The target was a DUF4440 domain-containing protein from Hyphomicrobiales.

Target sequence: MMDTDLGGSITVPADVQSVLDAYAAGFDDFDAEAVAECFAYPATLWQGGRGNVFDDEEDLIENVEALLDIFEREEIVHSTFRIEDAAFGQDSGAALLSWRQERADGEAALEFTCRYLFIRDGEDGAWRIATTVTD

Starting minibinder sequence: PSLKALFFEYYFLLLIYKFRYEKAKKSNGNEENEEELEALEILIRELMRRKDEVLKEYEEEEEEEEDDDDDQ

Co-folded model of the target and the binder:
């Protein structure tokens, strides 16, 4: 069946929305473990045409901590997003998010987009991020 | 930090400084913007150089792994 999301209202399954909210909250709380728990492993993060594979949470936590150190240095305290596009089936899905990272003075320090591939993972079948592609 | 973490750091610093650069280009205030734009260009160039150095180390590690697969 063709995915027909043509740019109208964007909905995702409620439990996918919960994962995205937890992911953003992890950055706001400076909690690298909470961020890493949103992923399935091995996870692949693509940045600037380079794909880096992370075998487990400990591997990814190191990278998230590097990002959080940048957020601290640049005084980024709030991460907000909009879902720009999404397509979900029973066992896999994709979402395009636009991010706005705000400094303590209320200014945006960064805006970027990122594409996410989700899978159902583990014995509980929870939705988790398997792949990111940062634009 | 690992090479993956360094790459991640430099990539996101580039995103931040490029965003700041574009924001400064769109603002009013010609002389103030020019000094900021020049400073950001220097920072962006240096970060790109550092990121390229990390990629070079990645390529060297990949070559060493292939050479070390069968040490008999």
């Amino acid at each position: 069946m063709m995915d027909t999301d043509l740019g109208g209202s964007i909905t995702v399954p409620a439990d996918v929305q919960s994962v995205l909210d937890a992911y953003a909250a992890g950055f706001d709380d400076f909690d690298a473990e909470a961020v890493a728990e949103c992923f399935a492993y091995p996870a692949t993060l693509w940045q600037g045409g380079r794909g880096n594979v992370f075998d487990d949470e400990e591997d990814l936590i190191e990278n998230v901590e590097a990002l959080l150190d940048i957020f601290e240095r640049e005084e980024i305290v709030h991460s907000t997003f909009r879902i720009e596009d999404a397509a979900f089936g029973q066992d896999s899905g994709a979402a395009l998010l636009s991010w706005r990272q705000e400094r303590a003075d209320g200014e945006a320090a960064l805006e970027f987009t990122c594409r996410y591939l989700f899978i159902r993972d583990g014995e509980d079948g929870a939705w988790r991020i398997a792949t990111t592609v940062t634009d | 930090p690992s090479l993956k973490a360094l790459f991640f750091e430099y990539y996101f610093l580039l995103l931040i400084y490029k965003f700041r650069y574009e924001k400064a280009k769109k603002s009013n205030g010609n002389e103030e913007n020019e000094e900021e734009l020049e400073a950001l260009e220097i920072l962006i160039r240096e970060l790109m150089r550092r990121k390229d150095e990390v990629l070079k180390e990645y390529e060297e590690e990949e070559e060493e792994e292939e050479d070390d697969d069968d040490d008999q």

All structures and outcomes below were computed, and none was tested experimentally.

## Round 1: Lys4

Binder Lys4, in the first helix, was mutated to Glu. The lysine had formed a salt bridge with target Asp59, hydrogen-bonded to Asn63 and the Val53 backbone, and rested against Asn52 and Phe54. Compared with the starting design, the variant was predicted to bind less well and was dropped. Glu4 only grazed Asn52 and Asn63, probably because an acid could neither pair with Asp59 nor donate the lysine's side-chain hydrogen bond.

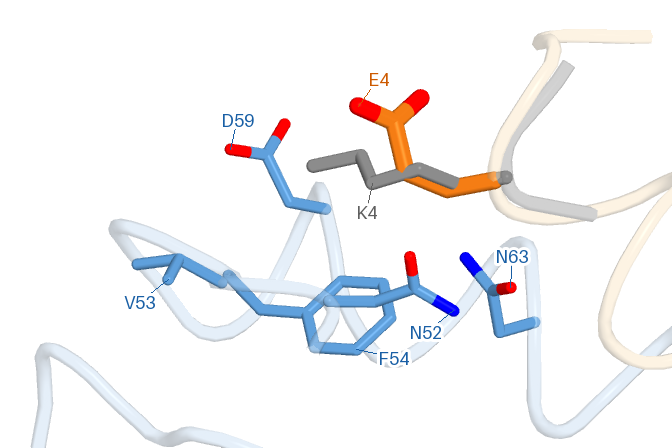
Lys4 to Glu near target Val53, Asp59 and Asn63, with the old side chain gray, the new one orange and target residues blue. Each close-up shows one of several predicted models, with close polar atoms joined by dashes; the text counts only contacts that most of the models share.

## Round 2: Leu15

Binder Leu15, a first-helix residue in marginal contact with target Leu110 and Thr134, was changed to Met. The mutation left predicted affinity essentially unchanged and was not kept. Met15 sat more firmly against both residues, but binder Tyr11 lost its contact with Thr134, which may have offset the gain.

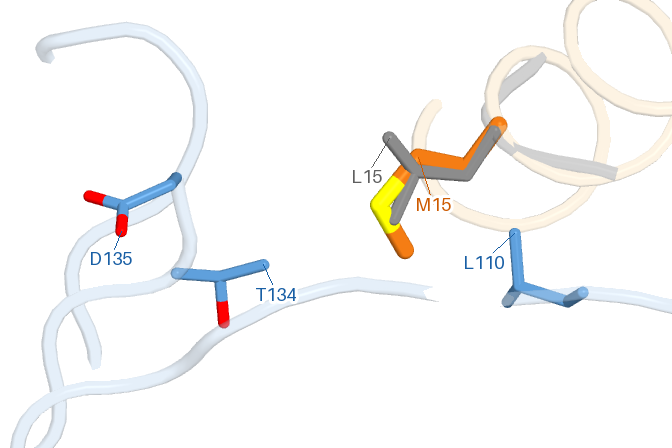
Leu15 to Met near target Leu110, Thr134 and Asp135.

## Round 3: Ala5 and Tyr17

Two first-helix mutations were combined, Ala5 to Phe and Tyr17 to Asn. Ala5 had lain against target Glu62, and Tyr17 had brushed target Glu74. Predicted affinity declined, so the working design was retained. Phe5 additionally reached Ala66, Asn17 made no steady contact, and the binder's own Glu62 lost its salt bridge with target Arg50. A bulky ring beside an acid or the shorter reach at position 17 could have been responsible.

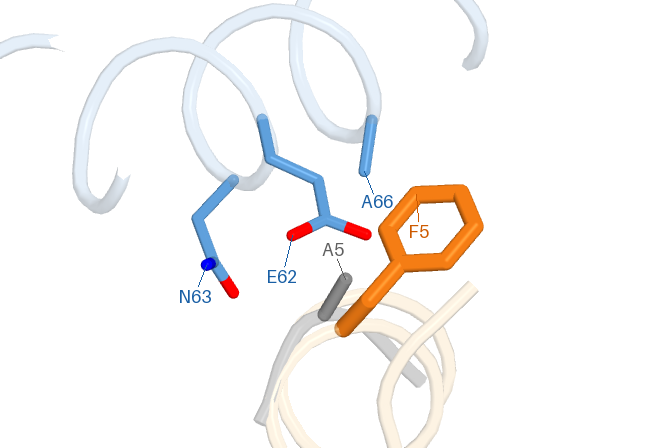
Ala5 to Phe near target Glu62, Asn63 and Ala66.

## Round 4: Glu62

Binder Glu62, which formed a salt bridge from the second helix to target Arg50, was mutated to Gln. Modelled affinity stayed about where it was, and the mutation was not adopted. The neutral amide made no lasting target contact, suggesting that the salt bridge contributed little.

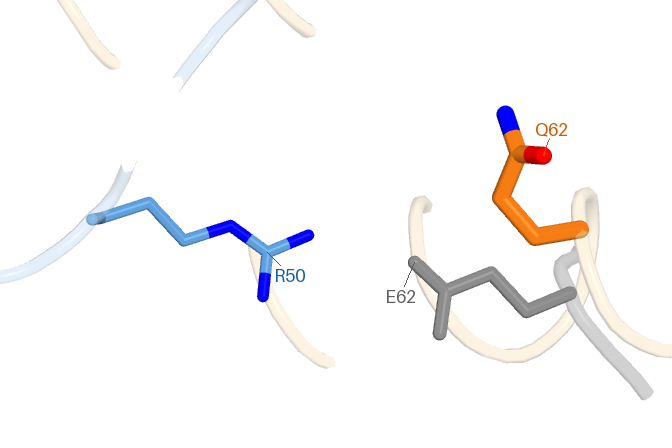
Binder Glu62 to Gln near target Arg50.

## Round 5: Glu62

The same partner of target Arg50, binder Glu62, was next changed to Leu. Predicted binding was indistinguishable from that of the working design, which stayed in place. Leu62 also failed to engage the target, so this position appeared to need neither charge nor polarity.

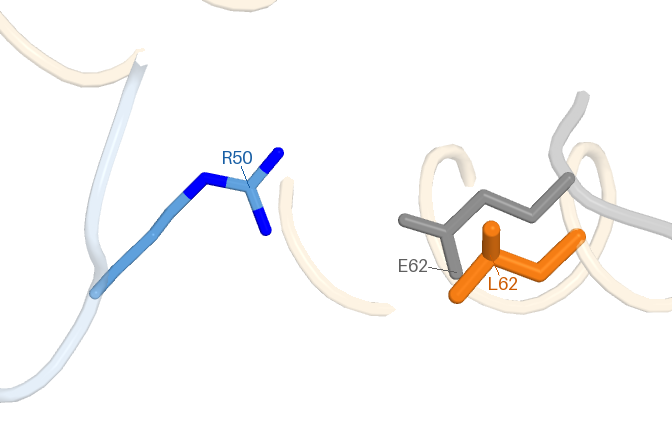
Binder Glu62 to Leu near target Arg50.

## Round 6: Phe7 and Tyr11

In the binder's first helix, Phe7 was mutated to Val and Tyr11 to Glu. Phe7 had lain against target Arg50, and Tyr11 against Gln47, Gly48 and Thr134. Together the mutations decreased predicted affinity and were discarded. Val7 scarcely reached Arg50, Glu11 kept only Gln47, and binder Ser2 and Ala5 lost contact with target Glu62. Losing an aromatic ring beside the arginine was a plausible cost, although neither mutation was tested alone.

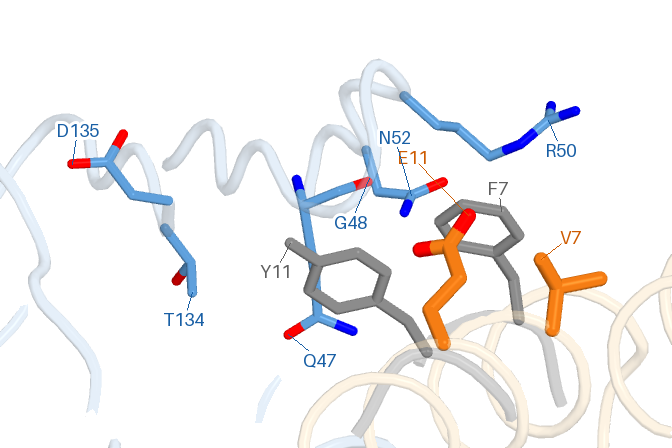
Phe7 to Val and Tyr11 to Glu near target Gln47, Gly48, Arg50 and Thr134.

## Round 7: Leu13 and Glu62

Binder Leu13, resting on target Ile70 from the first helix, was changed to Lys, and binder Glu62, paired with target Arg50, to Ser. Computed affinity showed no clear departure from the working design, and neither mutation was kept. Ser62 made no steady contact, while Lys13 still touched Ile70, presumably because its aliphatic stem could stand in for leucine.

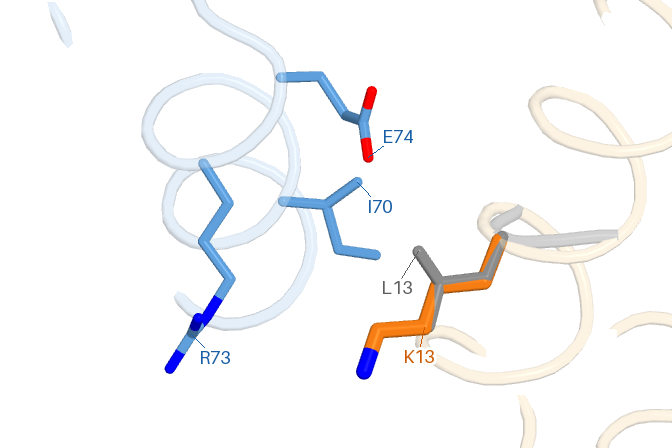
Leu13 to Lys near target Ile70, Arg73 and Glu74.

## Round 8: Glu9

Binder Glu9, in the first helix against target Ile70, was mutated to Gln. The change improved predicted affinity, and the variant became the working design. Gln9 kept the Ile70 contact, settled against Ala66 and hydrogen-bonded to its backbone. An amide can donate a hydrogen bond to a backbone carbonyl where a carboxylate cannot, and removing a negative charge probably also suited this acid-rich target helix. Elsewhere, binder Phe12 gained contact with target Phe71 and binder Leu15 with Leu110, while binder Lys23 lost a hydrogen bond to the Ala108 backbone.

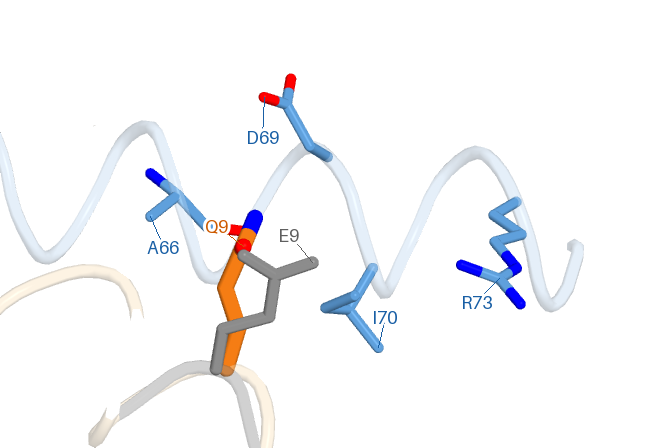
Glu9 to Gln near target Ala66, Asp69, Ile70 and Arg73.

## Round 9: Leu15 and Tyr17

Binder Leu15 was changed to Phe and Tyr17 to Gln. In the working design, Leu15 contacted target Leu110 and Tyr17 hydrogen-bonded to Glu74. Predicted binding was far inferior, and the variant was dropped. Phe15 spread across Leu110, Phe112, Thr134 and Asp135, but binder Tyr11 lost Thr134 and binder Phe12 lost Phe112. Gln17 only skimmed Glu74. The rigid ring may have crowded its neighbours, or the lost hydrogen bond may have mattered; the two effects were not separated.

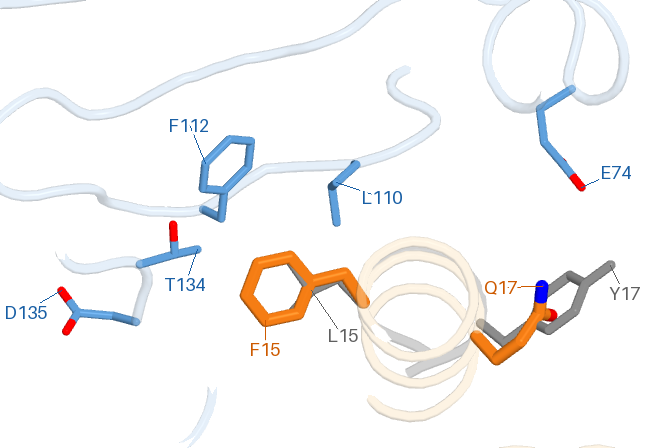
Leu15 to Phe and Tyr17 to Gln near target Glu74, Leu110, Phe112 and Thr134.

## Round 10: Lys4 and Tyr11

Binder Lys4 was mutated to Asn and Tyr11 to Leu. Lys4 had engaged target Asn52, Val53, Phe54 and Asp59, and Tyr11 had covered Gln47, Gly48 and Thr134. The pair lowered predicted affinity and was not carried forward. Asn4 touched and hydrogen-bonded to Asn52 alone, and Leu11 engaged only Gln47. As in round 1, the decline accompanied loss of the Asp59 salt bridge, although Leu11 may have contributed.

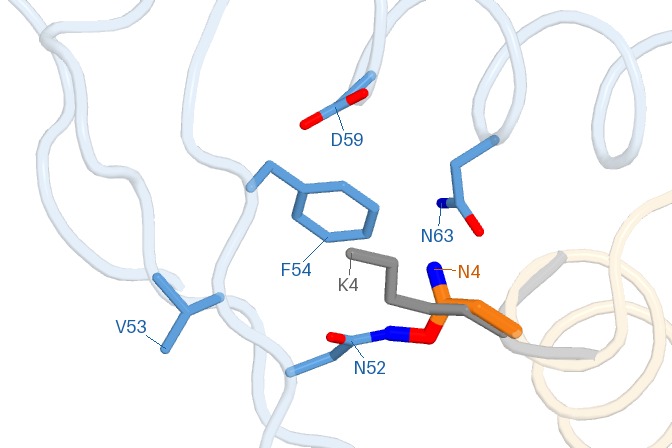
Lys4 to Asn near target Asn52, Val53, Phe54 and Asp59.

## Round 11: Leu13 and Glu59

Binder Leu13, against target Ile70, was changed to Gln, and second-helix Glu59, then salt-bridged to target Arg50, to Lys. Predicted affinity remained level with the working design, which was retained. Gln13 exchanged the Ile70 contact for a hydrogen bond to Glu74, and Lys59 made only glancing contact with Arg50. Unless opposing effects cancelled, both positions were permissive.

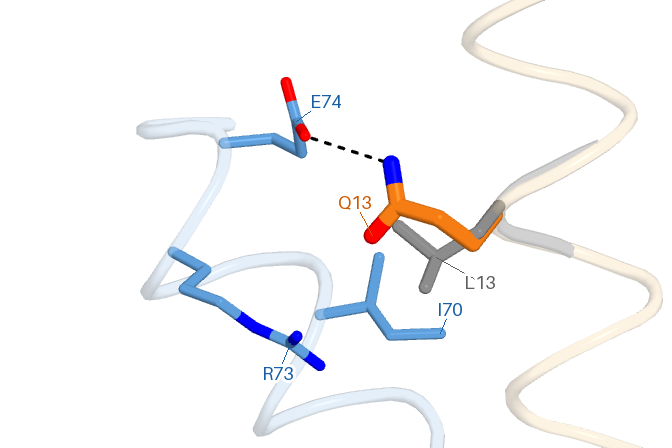
Leu13 to Gln near target Ile70, Arg73 and Glu74.

## Round 12: Tyr11 and Leu15

Binder Tyr11 was mutated to Glu and Leu15 to Met. Tyr11 had contacted target Gln47, Gly48 and Thr134, and Leu15 had contacted Leu110. The combination strengthened predicted binding and became the working design. Glu11 kept only Gln47, while Met15 extended over Leu110, Phe112 and Thr134. Binder Phe8 shifted from target Leu67 toward Asn52 and Phe54, and binder Ser2 lost its hydrogen bonds to target Glu62.

Met15 alone had been neutral in round 2, and Glu11 had belonged to a weaker pair in round 6, both before Gln9 was present. Removing the tyrosine ring may have made room for the flexible methionine on the target's strands, but neither mutation could be credited individually.

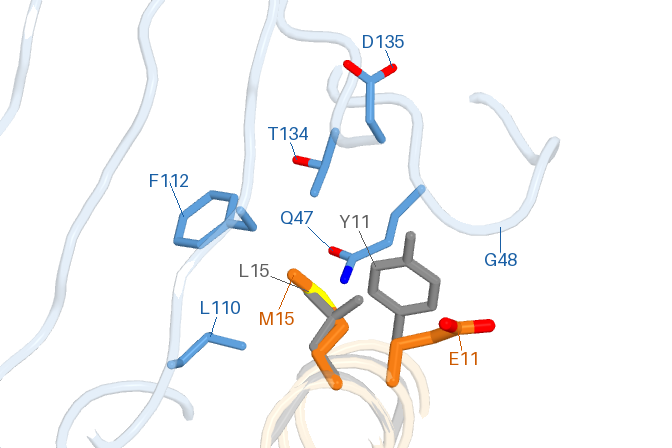
Tyr11 to Glu and Leu15 to Met near target Gln47, Leu110, Phe112 and Thr134.

## Round 13: Phe12

Binder Phe12, in the first helix among target Leu67, Ile70, Phe71, Ile76, Gln101 and Leu110, was changed to Tyr. Predicted binding matched that of the working design, and the mutation was not kept. Tyr12 preserved the hydrophobic contacts and hydrogen-bonded to Gln101, a gain perhaps cancelled by the cost of burying a hydroxyl.

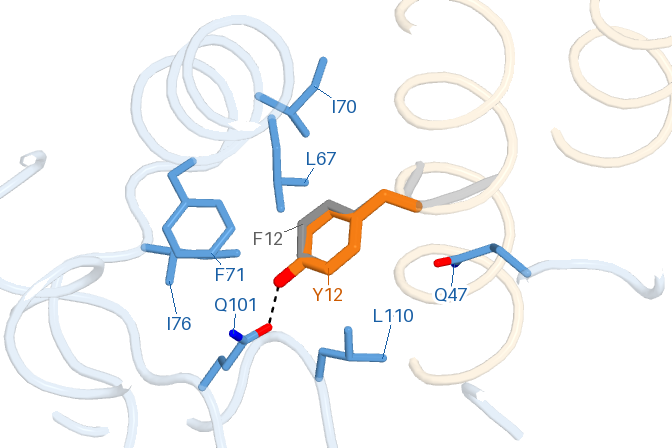
Phe12 to Tyr near target Leu67, Phe71, Gln101 and Leu110.

## Round 14: Phe8

Binder Phe8, a first-helix residue contacting target Leu45, Gln47, Asn52, Phe54 and Asn63, was mutated to Ala. The mutation left predicted affinity about the same and was not adopted. Ala8 touched only Leu67, and the contacts did not explain why losing the ring cost so little.

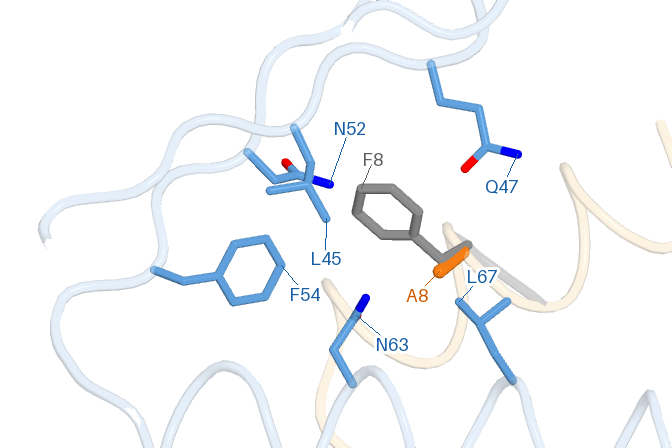
Phe8 to Ala near target Leu45, Gln47, Phe54 and Leu67.

## Round 15: Lys51

Binder Lys51, a second-helix residue with no steady target contact, was changed to Tyr. Computed affinity fell below that of the working design, and the variant was dropped. Tyr51 brushed target Gly48, while binder Leu55 lost contact with Arg50. The ring may have disturbed how the second helix met the target, though the evidence was thin.

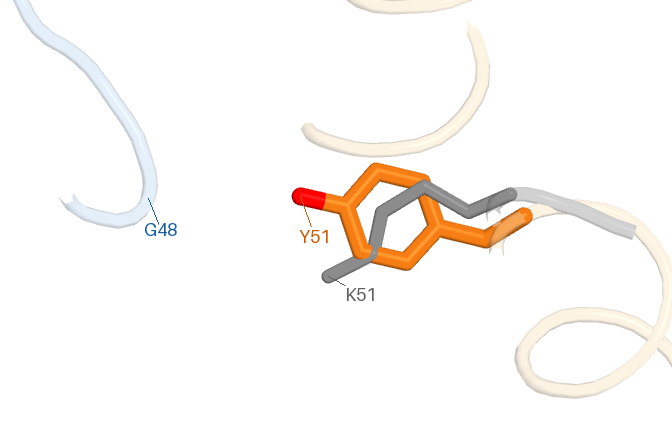
Lys51 to Tyr near target Gly48.

## Round 16: Lys23

Binder Lys23, salt-bridged from the first helix to target Glu107, was mutated to Met. Predicted affinity was essentially unaffected, and the working design was retained. Met23 made no persistent contact, while binder Tyr58 gained a hydrogen bond to target Asn52. The salt bridge, at the edge of the interface, was probably dispensable.

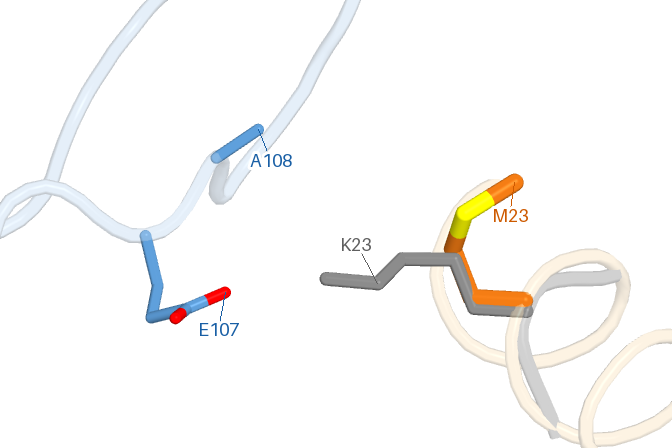
Lys23 to Met near target Glu107 and Ala108.

## Final design and target preferences

The best design came from round 12 and carried Glu9 to Gln, Tyr11 to Glu and Leu15 to Met. It had a confidently modelled interface and was predicted to bind better than the starting design.

Final sequence: PSLKALFFQYEFLLMIYKFRYEKAKKSNGNEENEEELEALEILIRELMRRKDEVLKEYEEEEEEEEDDDDDQ

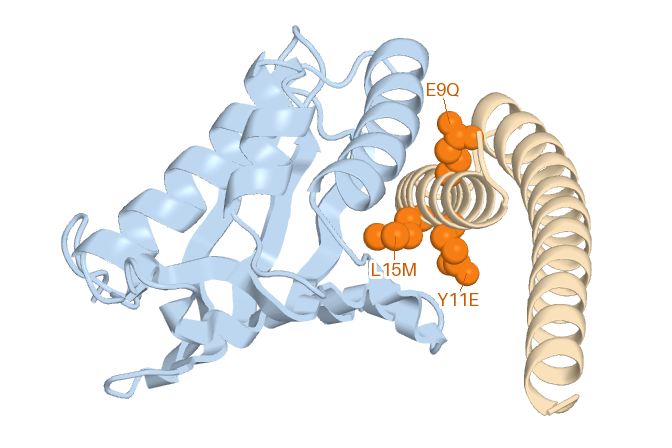
The final complex, with the target pale blue, the binder pale orange and side chains that differ from the start as orange spheres.

The binder's first helix carried most of the interface. The predictions favored a long, positive side chain at position 4 for target Asp59 and the Val53 backbone, and a neutral amide at position 9 for the Ala66 backbone. They also favored flexible Met15 over target Leu110, Phe112 and Thr134 when it was paired with Glu11. Either Phe or Tyr suited the hydrophobic pocket at position 12. Binder Ile16 and Phe19 contacted target Leu110 and nearby residues but were never varied.

Binder positions 8, 13, 23, 59 and 62 tolerated the substitutions tried, so not every salt bridge or aromatic contact appeared necessary. The predictions argued against an acid at position 4 or 9 and against Tyr at 51. More tentatively, because these changes came only in pairs, they disfavored Asn at 4, Phe at 5 or 15, and removal of the rings of Phe7 beside target Arg50 and Tyr17 beside target Glu74.